# Fitting an antibody to a Planctomycetales transport-associated protein

The site on this transport-associated protein from Planctomycetales posed a problem of mixed chemistry. Tyrosines, a methionine and a proline offered surfaces to bury, but lay among charged and polar groups that would need new partners once water was displaced.

Target sequence: MQTLEVTLEERIGVAADDNPYLNGQAISLDNTSQRVVVRGVVTSYYEKQMAQETLLRIDGVESVENHLEVMRRRAR

Starting antibody Fv: VH: EVQLVESGGGLVKPGGSLKLSCAASGFTFEDYFMSWVRQTPEKRLEWVAMIEDKDSEPYYPDSVKGRFTISRDNAKNTLYLQMSSLRSEDTAMYYCARDLTPLYFQYWGQGTLVTVSA VL: DIQMTQSPASQSASLGESVTITCLASQTIYQFLAWYQQKPGKSPQLLIYAASNLIDGVPSRFSGSGSGTKFSFKISSLQAEDFVSYYCQQAHSKVATFGGGTKLEIK

Residues marked HC or LC belong to the antibody's heavy or light chain, and unmarked residues to the target. Numbering is sequential along each chain. Each mutant was built on, and compared with, the best design so far, called the template. All structures and outcomes were computed, and none was measured.

## 1. HC Lys54Glu and HC Glu57Gly

For binding to the target, glutamate in place of HC Lys54 together with glycine in place of HC Glu57 was predicted to be very harmful. In the template, the lysine lay against Tyr45 and the glutamate formed a salt bridge with Arg72. The mutant could not be placed reliably, and the two mutations could not be judged separately.

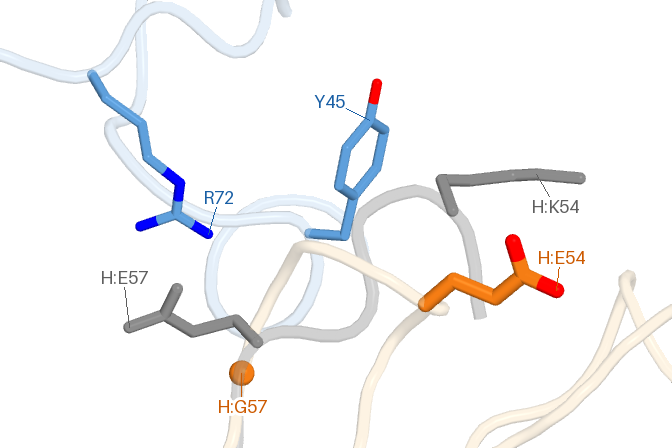
HC Lys54Glu and Glu57Gly overlaid on the template's pose near Tyr45 and Arg72, with old side chains gray, new ones orange and target residues blue. Throughout, dashed lines are the polar contacts of just the one model drawn; only those that persist from model to model count as bonds in the text.

## 2. LC Lys94Arg

The predicted effect of arginine in place of LC Lys94 was detrimental. The lysine had rested on Tyr46, hydrogen-bonded to it through the backbone and paired with Glu47. No dependable pose emerged for the mutant. Since the charge was conserved, the broader guanidinium group may have been the difficulty.

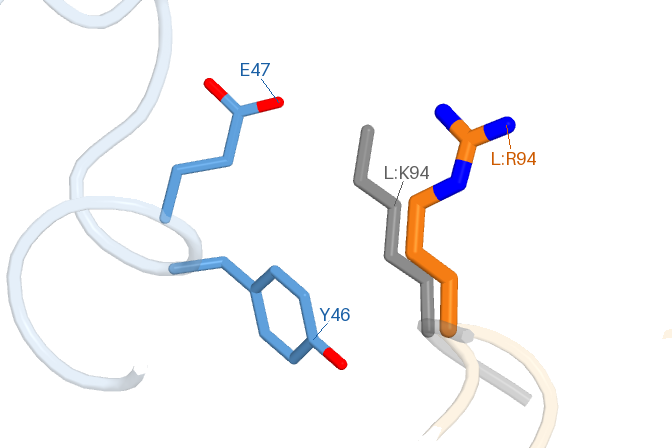
LC Lys94Arg overlaid on the template's pose near Tyr46 and Glu47.

## 3. HC Glu57Tyr

With tyrosine in place of HC Glu57, the binder was predicted to hold the target more firmly. The salt bridge to Arg72 went, but the ring lay against that same arginine. Aromatic faces suit guanidinium groups, and with HC Glu52 and HC Asp55 nearby, another carboxylate may have been redundant. This mutant became the template.

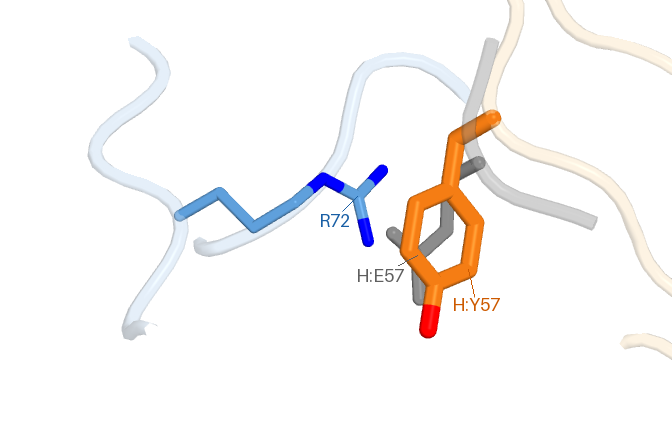
HC Glu57Tyr beside Arg72.

## 4. HC Lys54Phe

For the variant with phenylalanine in place of HC Lys54, predicted binding strength shrank sharply. The lysine had lain along Tyr45, and the mutant's position on the target was uncertain. Both mutants lacking this lysine fared badly, suggesting that its flexible chain or its positive charge mattered in this acidic loop.

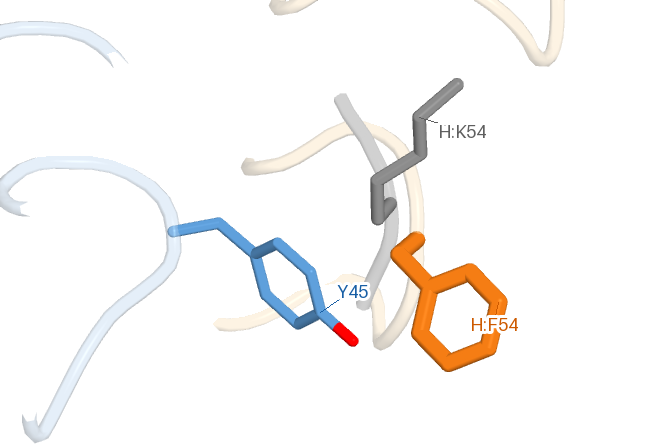
HC Lys54Phe beside Tyr45.

## 5. LC His92Phe

The variant with phenylalanine in place of LC His92 showed better predicted binding. Histidine had touched and hydrogen-bonded to Tyr21. Phenylalanine covered both Pro20 and Tyr21, with backbone hydrogen bonds to Tyr21 and Tyr46, so the larger ring probably fitted this loop better.

The neighbours shifted too. LC Tyr30 gained a hydrogen bond to the Asp18 backbone and LC Phe32 moved from Tyr21 to Thr54, while LC Tyr49 lost its bond to Arg57 and LC Ser93 its bond to Tyr21. The mutation was carried forward.

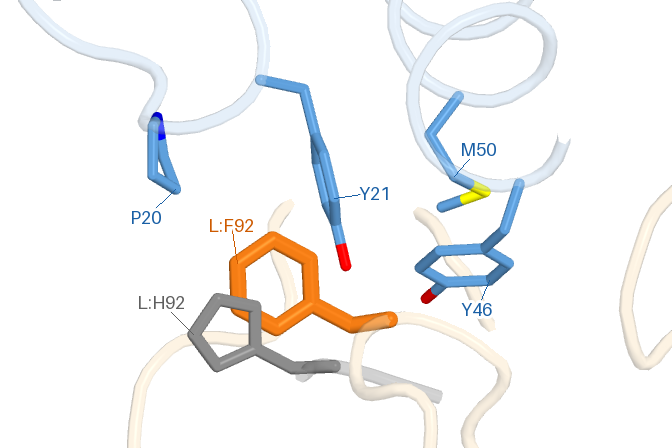
LC His92Phe with Pro20, Tyr21, Tyr46 and Met50.

## 6. LC Gln31Phe

Phenylalanine in place of LC Gln31 was predicted to be harmful to binding. Glutamine had only grazed Arg57, whereas the ring pressed against Thr54 and Arg57. LC Phe32 left Thr54 for Tyr21, LC Tyr30 lost Asn19, and LC Ala50 traded packing on Arg57 for a backbone hydrogen bond. The added bulk seemed to displace useful contacts.

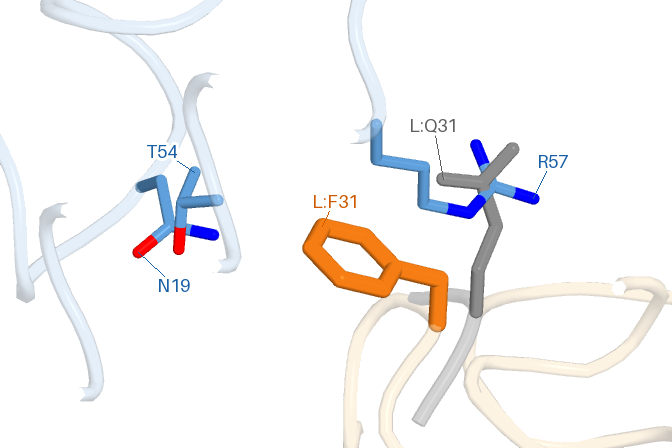
LC Gln31Phe with Asn19, Thr54 and Arg57.

## 7. LC Asn53Tyr

The effect of tyrosine in place of LC Asn53 on predicted binding was neutral. Asparagine had no persistent partner in this template. The ring reached Arg57, as did LC Gln31, but these contacts at the rim apparently added little. The template stayed as it was.

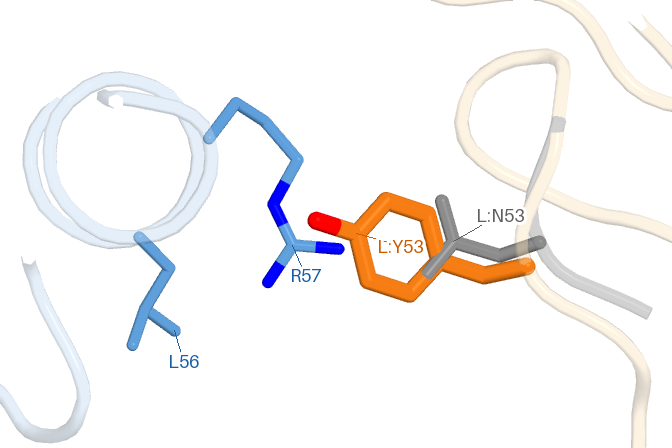
LC Asn53Tyr near Leu56 and Arg57.

## 8. HC Pro102Asn

With asparagine in place of HC Pro102, the binder was predicted to hold the target far less firmly. Proline had nestled against Tyr46, Gln49 and Met50 on the target helix. The mutant gave no trustworthy pose, plausibly because it lost both a compact nonpolar surface and a restraint on the loop's backbone.

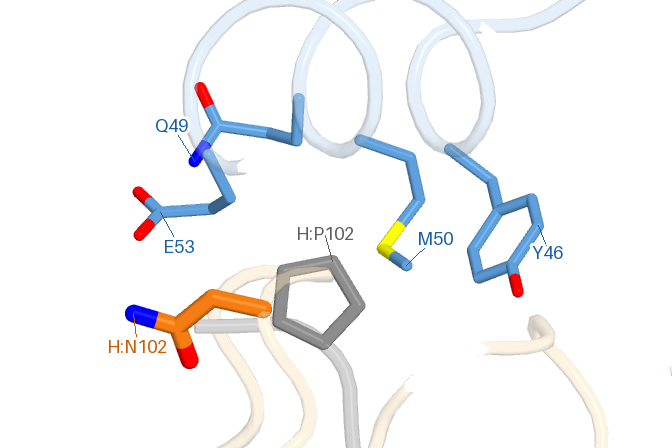
HC Pro102Asn overlaid on the template's pose near Tyr46, Gln49, Met50 and Glu53.

## 9. HC Phe33Val and HC Asp55Met

For the variant with valine in place of HC Phe33 and methionine in place of HC Asp55, predicted binding strength fell steeply. The phenylalanine had spanned Tyr45, Tyr46 and Gln49, and the aspartate had touched Tyr45. Valine would cover much less of that patch, but the pose was unreliable and neither mutation was tested alone.

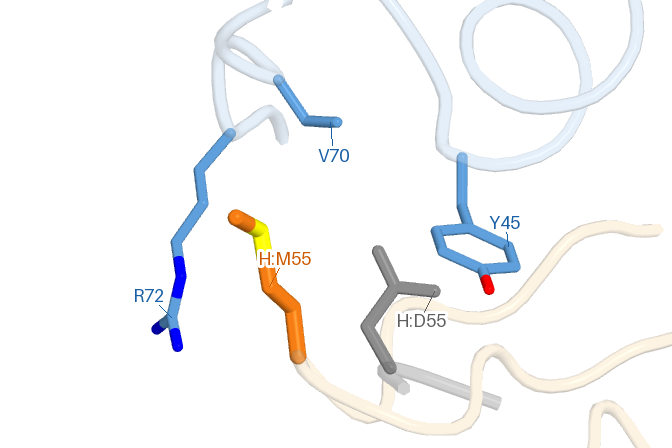
HC Asp55Met with Tyr45, Val70 and Arg72.

## 10. HC Phe33Trp and LC Tyr30Ser

The variant with tryptophan in place of HC Phe33 and serine in place of LC Tyr30 showed much poorer predicted binding. Tryptophan kept Tyr45 and Tyr46 but lost Gln49, while serine gave up the tyrosine's hold on Asp18, Asn19 and Pro20.

HC Glu52 also lost its hydrogen bonds to the target backbone, and HC Pro102 slipped off Met50. New contacts from LC Phe32 and LC Ser93 did not compensate. Crowding by the indole, the vacancy left by serine, or both could have been responsible.

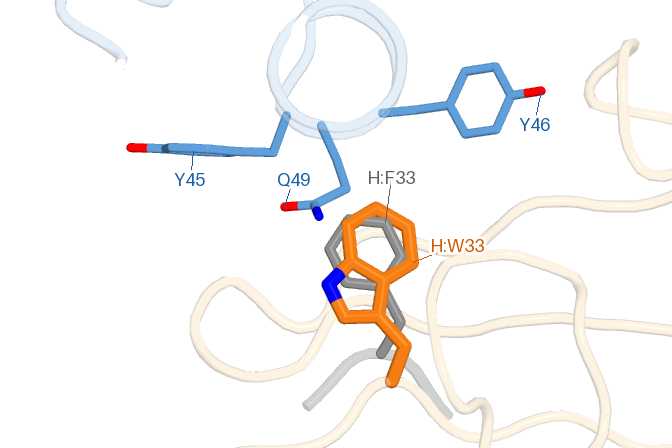
HC Phe33Trp with Tyr45, Tyr46 and Gln49.

## 11. HC Glu52Tyr and LC Ala50Asp

For binding to the target, tyrosine in place of HC Glu52 with aspartate in place of LC Ala50 was predicted to be severely harmful. The glutamate had hydrogen-bonded to the backbone of Tyr45 and Tyr46 and paired with Arg72, a network that tyrosine was unlikely to reproduce. The alanine had sat against Arg57. With no settled pose, each mutation's share remained unknown.

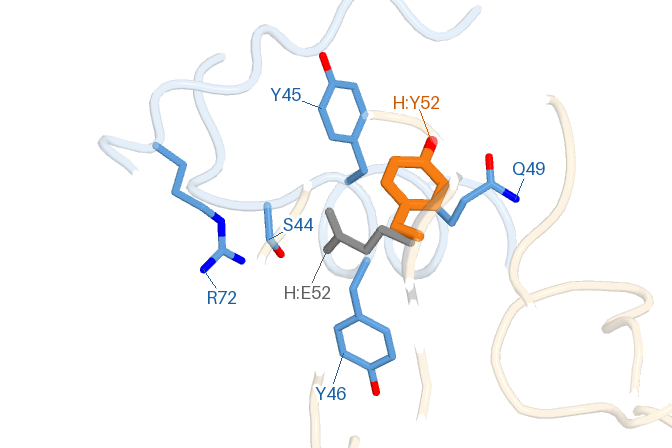
HC Glu52Tyr overlaid on the template's pose near Ser44, Tyr45, Tyr46, Gln49 and Arg72.

## 12. LC Phe32Tyr and LC Asn53Tyr

The predicted effect of tyrosines in place of both LC Phe32 and LC Asn53 was favorable. The phenylalanine had touched Met50 and Thr54. LC Tyr32 lay against Tyr21 and Met50 and hydrogen-bonded to Asn19 and Thr54, bridging the target's loop and helix. LC Tyr53 met Arg57, and LC Tyr49 regained its hydrogen bond there.

Because LC Tyr53 alone had been neutral, the new hydroxyl at LC position 32 was the likelier cause, although the two may have cooperated. Both entered the template.

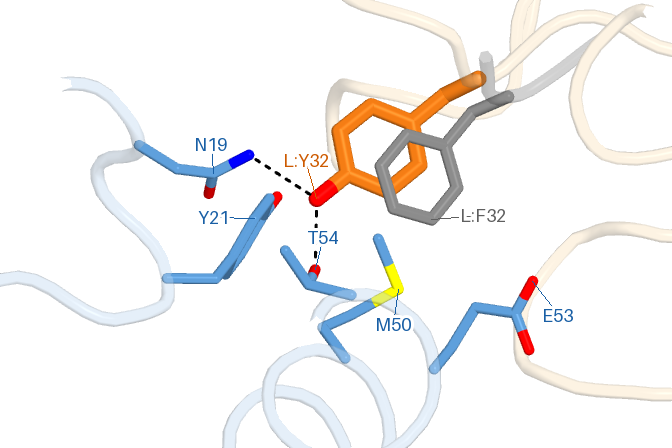
LC Phe32Tyr with Asn19, Tyr21, Met50, Glu53 and Thr54.

## 13. LC Phe92Tyr

With tyrosine in place of LC Phe92, the binder was predicted to hold the target about as firmly. Packing against Pro20 and Tyr21 and the backbone hydrogen bonds were preserved. This hydroxyl found no new partner, so the ring seemed to be what counted. Phenylalanine was retained.

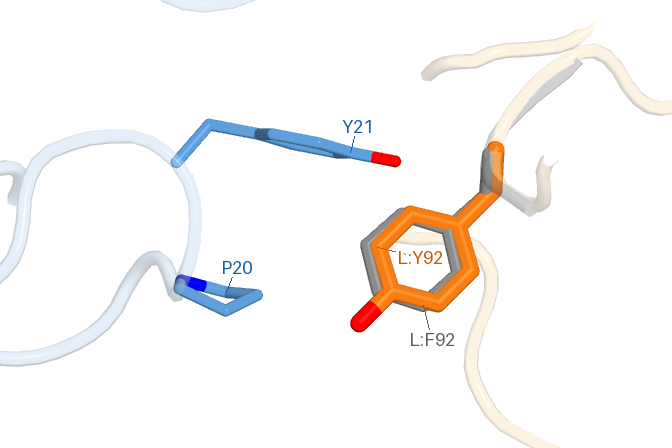
LC Phe92Tyr beside Pro20 and Tyr21.

## 14. HC Pro102Leu

For the variant with leucine in place of HC Pro102, predicted binding strength shrank greatly. Leucine kept Gln49 and Met50 but exchanged Tyr46 for Glu53. HC Tyr59 also left Tyr46, although HC Leu103 and LC Ser93 picked it up. With polar and nonpolar replacements both faring badly, proline's shape and rigidity looked more important than hydrophobicity alone.

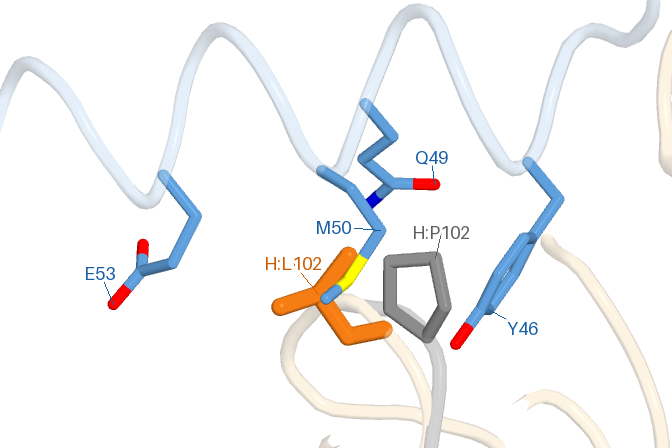
HC Pro102Leu with Tyr46, Gln49, Met50 and Glu53.

## 15. HC Met50Thr and LC Tyr30Leu

The variant with threonine in place of HC Met50 and leucine in place of LC Tyr30 showed poorer predicted binding. Threonine lost the methionine's contact with Tyr46. Leucine kept Asn19 but lost Pro20 and the hydrogen bond to the Asp18 backbone, and LC Phe92 lost its backbone bond to Tyr46. Either shorter side chain could have loosened the fit.

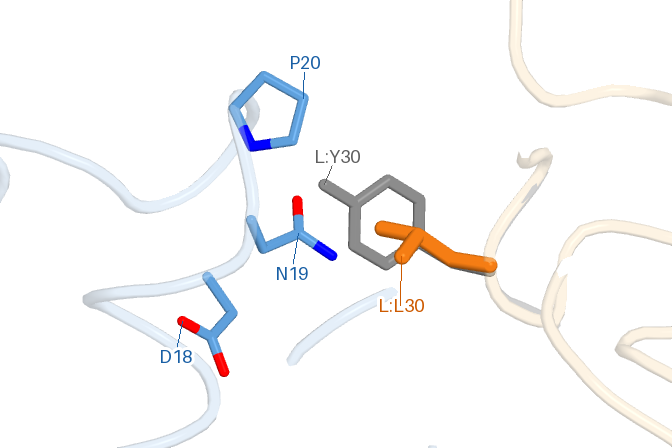
LC Tyr30Leu with Asp18, Asn19 and Pro20.

## 16. HC Tyr59Asn

For predicted binding, asparagine in place of HC Tyr59 was inconsequential. The tyrosine had touched Tyr46 and hydrogen-bonded to Arg72, whereas asparagine made no lasting contact. Other antibody residues engaged both partners, which may explain the tolerance. The template was unchanged.

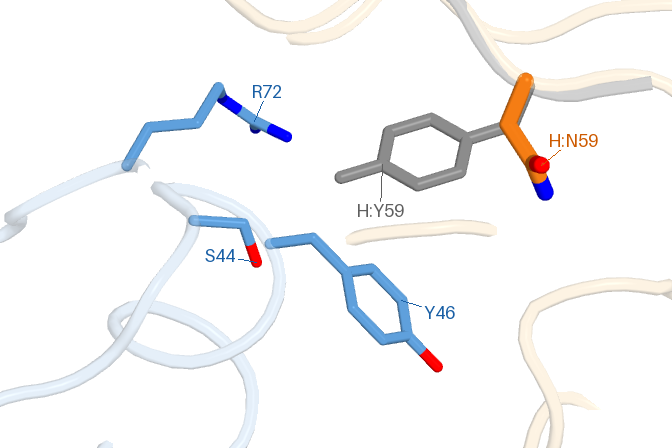
HC Tyr59Asn with Ser44, Tyr46 and Arg72.

## 17. HC Met50Val

The predicted effect of valine in place of HC Met50 was neutral, and the template was kept. Valine, like threonine before it, fell short of Tyr46. That contact therefore seemed dispensable, pointing to LC Tyr30Leu as the likelier problem in mutant 15, though threonine's polarity could not be excluded.

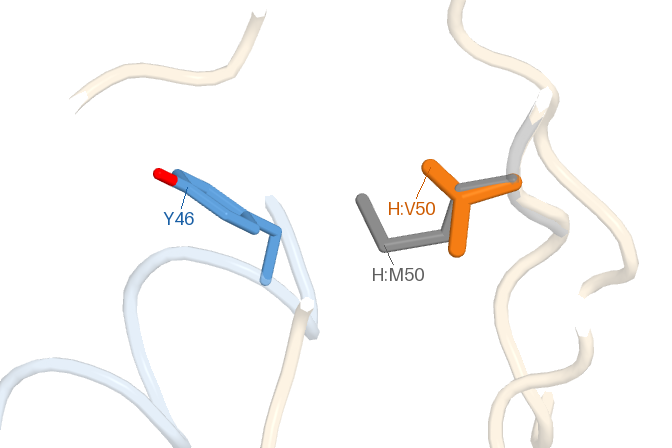
HC Met50Val beside Tyr46.

## What this target wants from a binder

The best design was mutant 12, carrying HC Tyr57 with LC Tyr32, LC Tyr53 and LC Phe92. It was predicted to bind far better than the starting antibody, with moderate confidence in the modelled interface.

Final antibody Fv: VH: EVQLVESGGGLVKPGGSLKLSCAASGFTFEDYFMSWVRQTPEKRLEWVAMIEDKDSYPYYPDSVKGRFTISRDNAKNTLYLQMSSLRSEDTAMYYCARDLTPLYFQYWGQGTLVTVSA VL: DIQMTQSPASQSASLGESVTITCLASQTIYQYLAWYQQKPGKSPQLLIYAASYLIDGVPSRFSGSGSGTKFSFKISSLQAEDFVSYYCQQAFSKVATFGGGTKLEIK

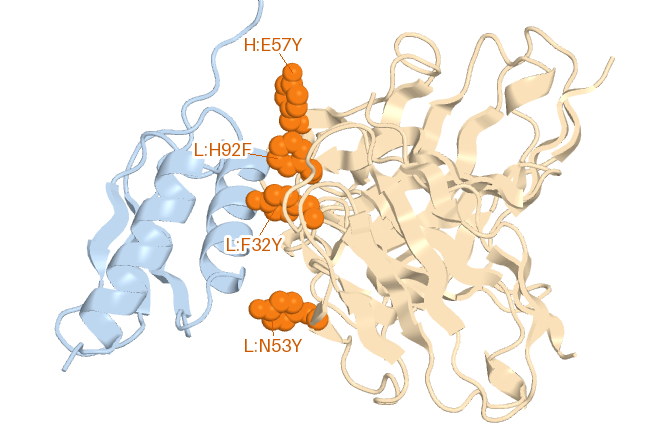
The final complex, with the target pale blue, the binder pale orange and side chains that differ from the start as orange spheres.

Along the target helix bearing Tyr45, Tyr46 and Met50, the predictions favored keeping proline at HC 102 and lysine at HC 54 and LC 94. They also supported phenylalanine at HC 33 and glutamate at HC 52, though these were changed only in double mutants. Against Arg72, they preferred tyrosine at HC 57 to another carboxylate.

Around Asp18 to Tyr21, the predictions favored aromatic rings: phenylalanine or tyrosine at LC 92 and, on evidence from double mutants, tyrosines at LC 30 and LC 32, where the hydroxyls could find partners. HC 50, HC 59 and LC 53 tolerated the single substitutions tried.

The changes to avoid, by these predictions, were replacing the proline or either lysine, disturbing the hydrogen bonds from HC Glu52 to the target backbone, and adding a bulky ring at LC 31. Extra aromatic surface appeared to help only where it fitted the contacts around it.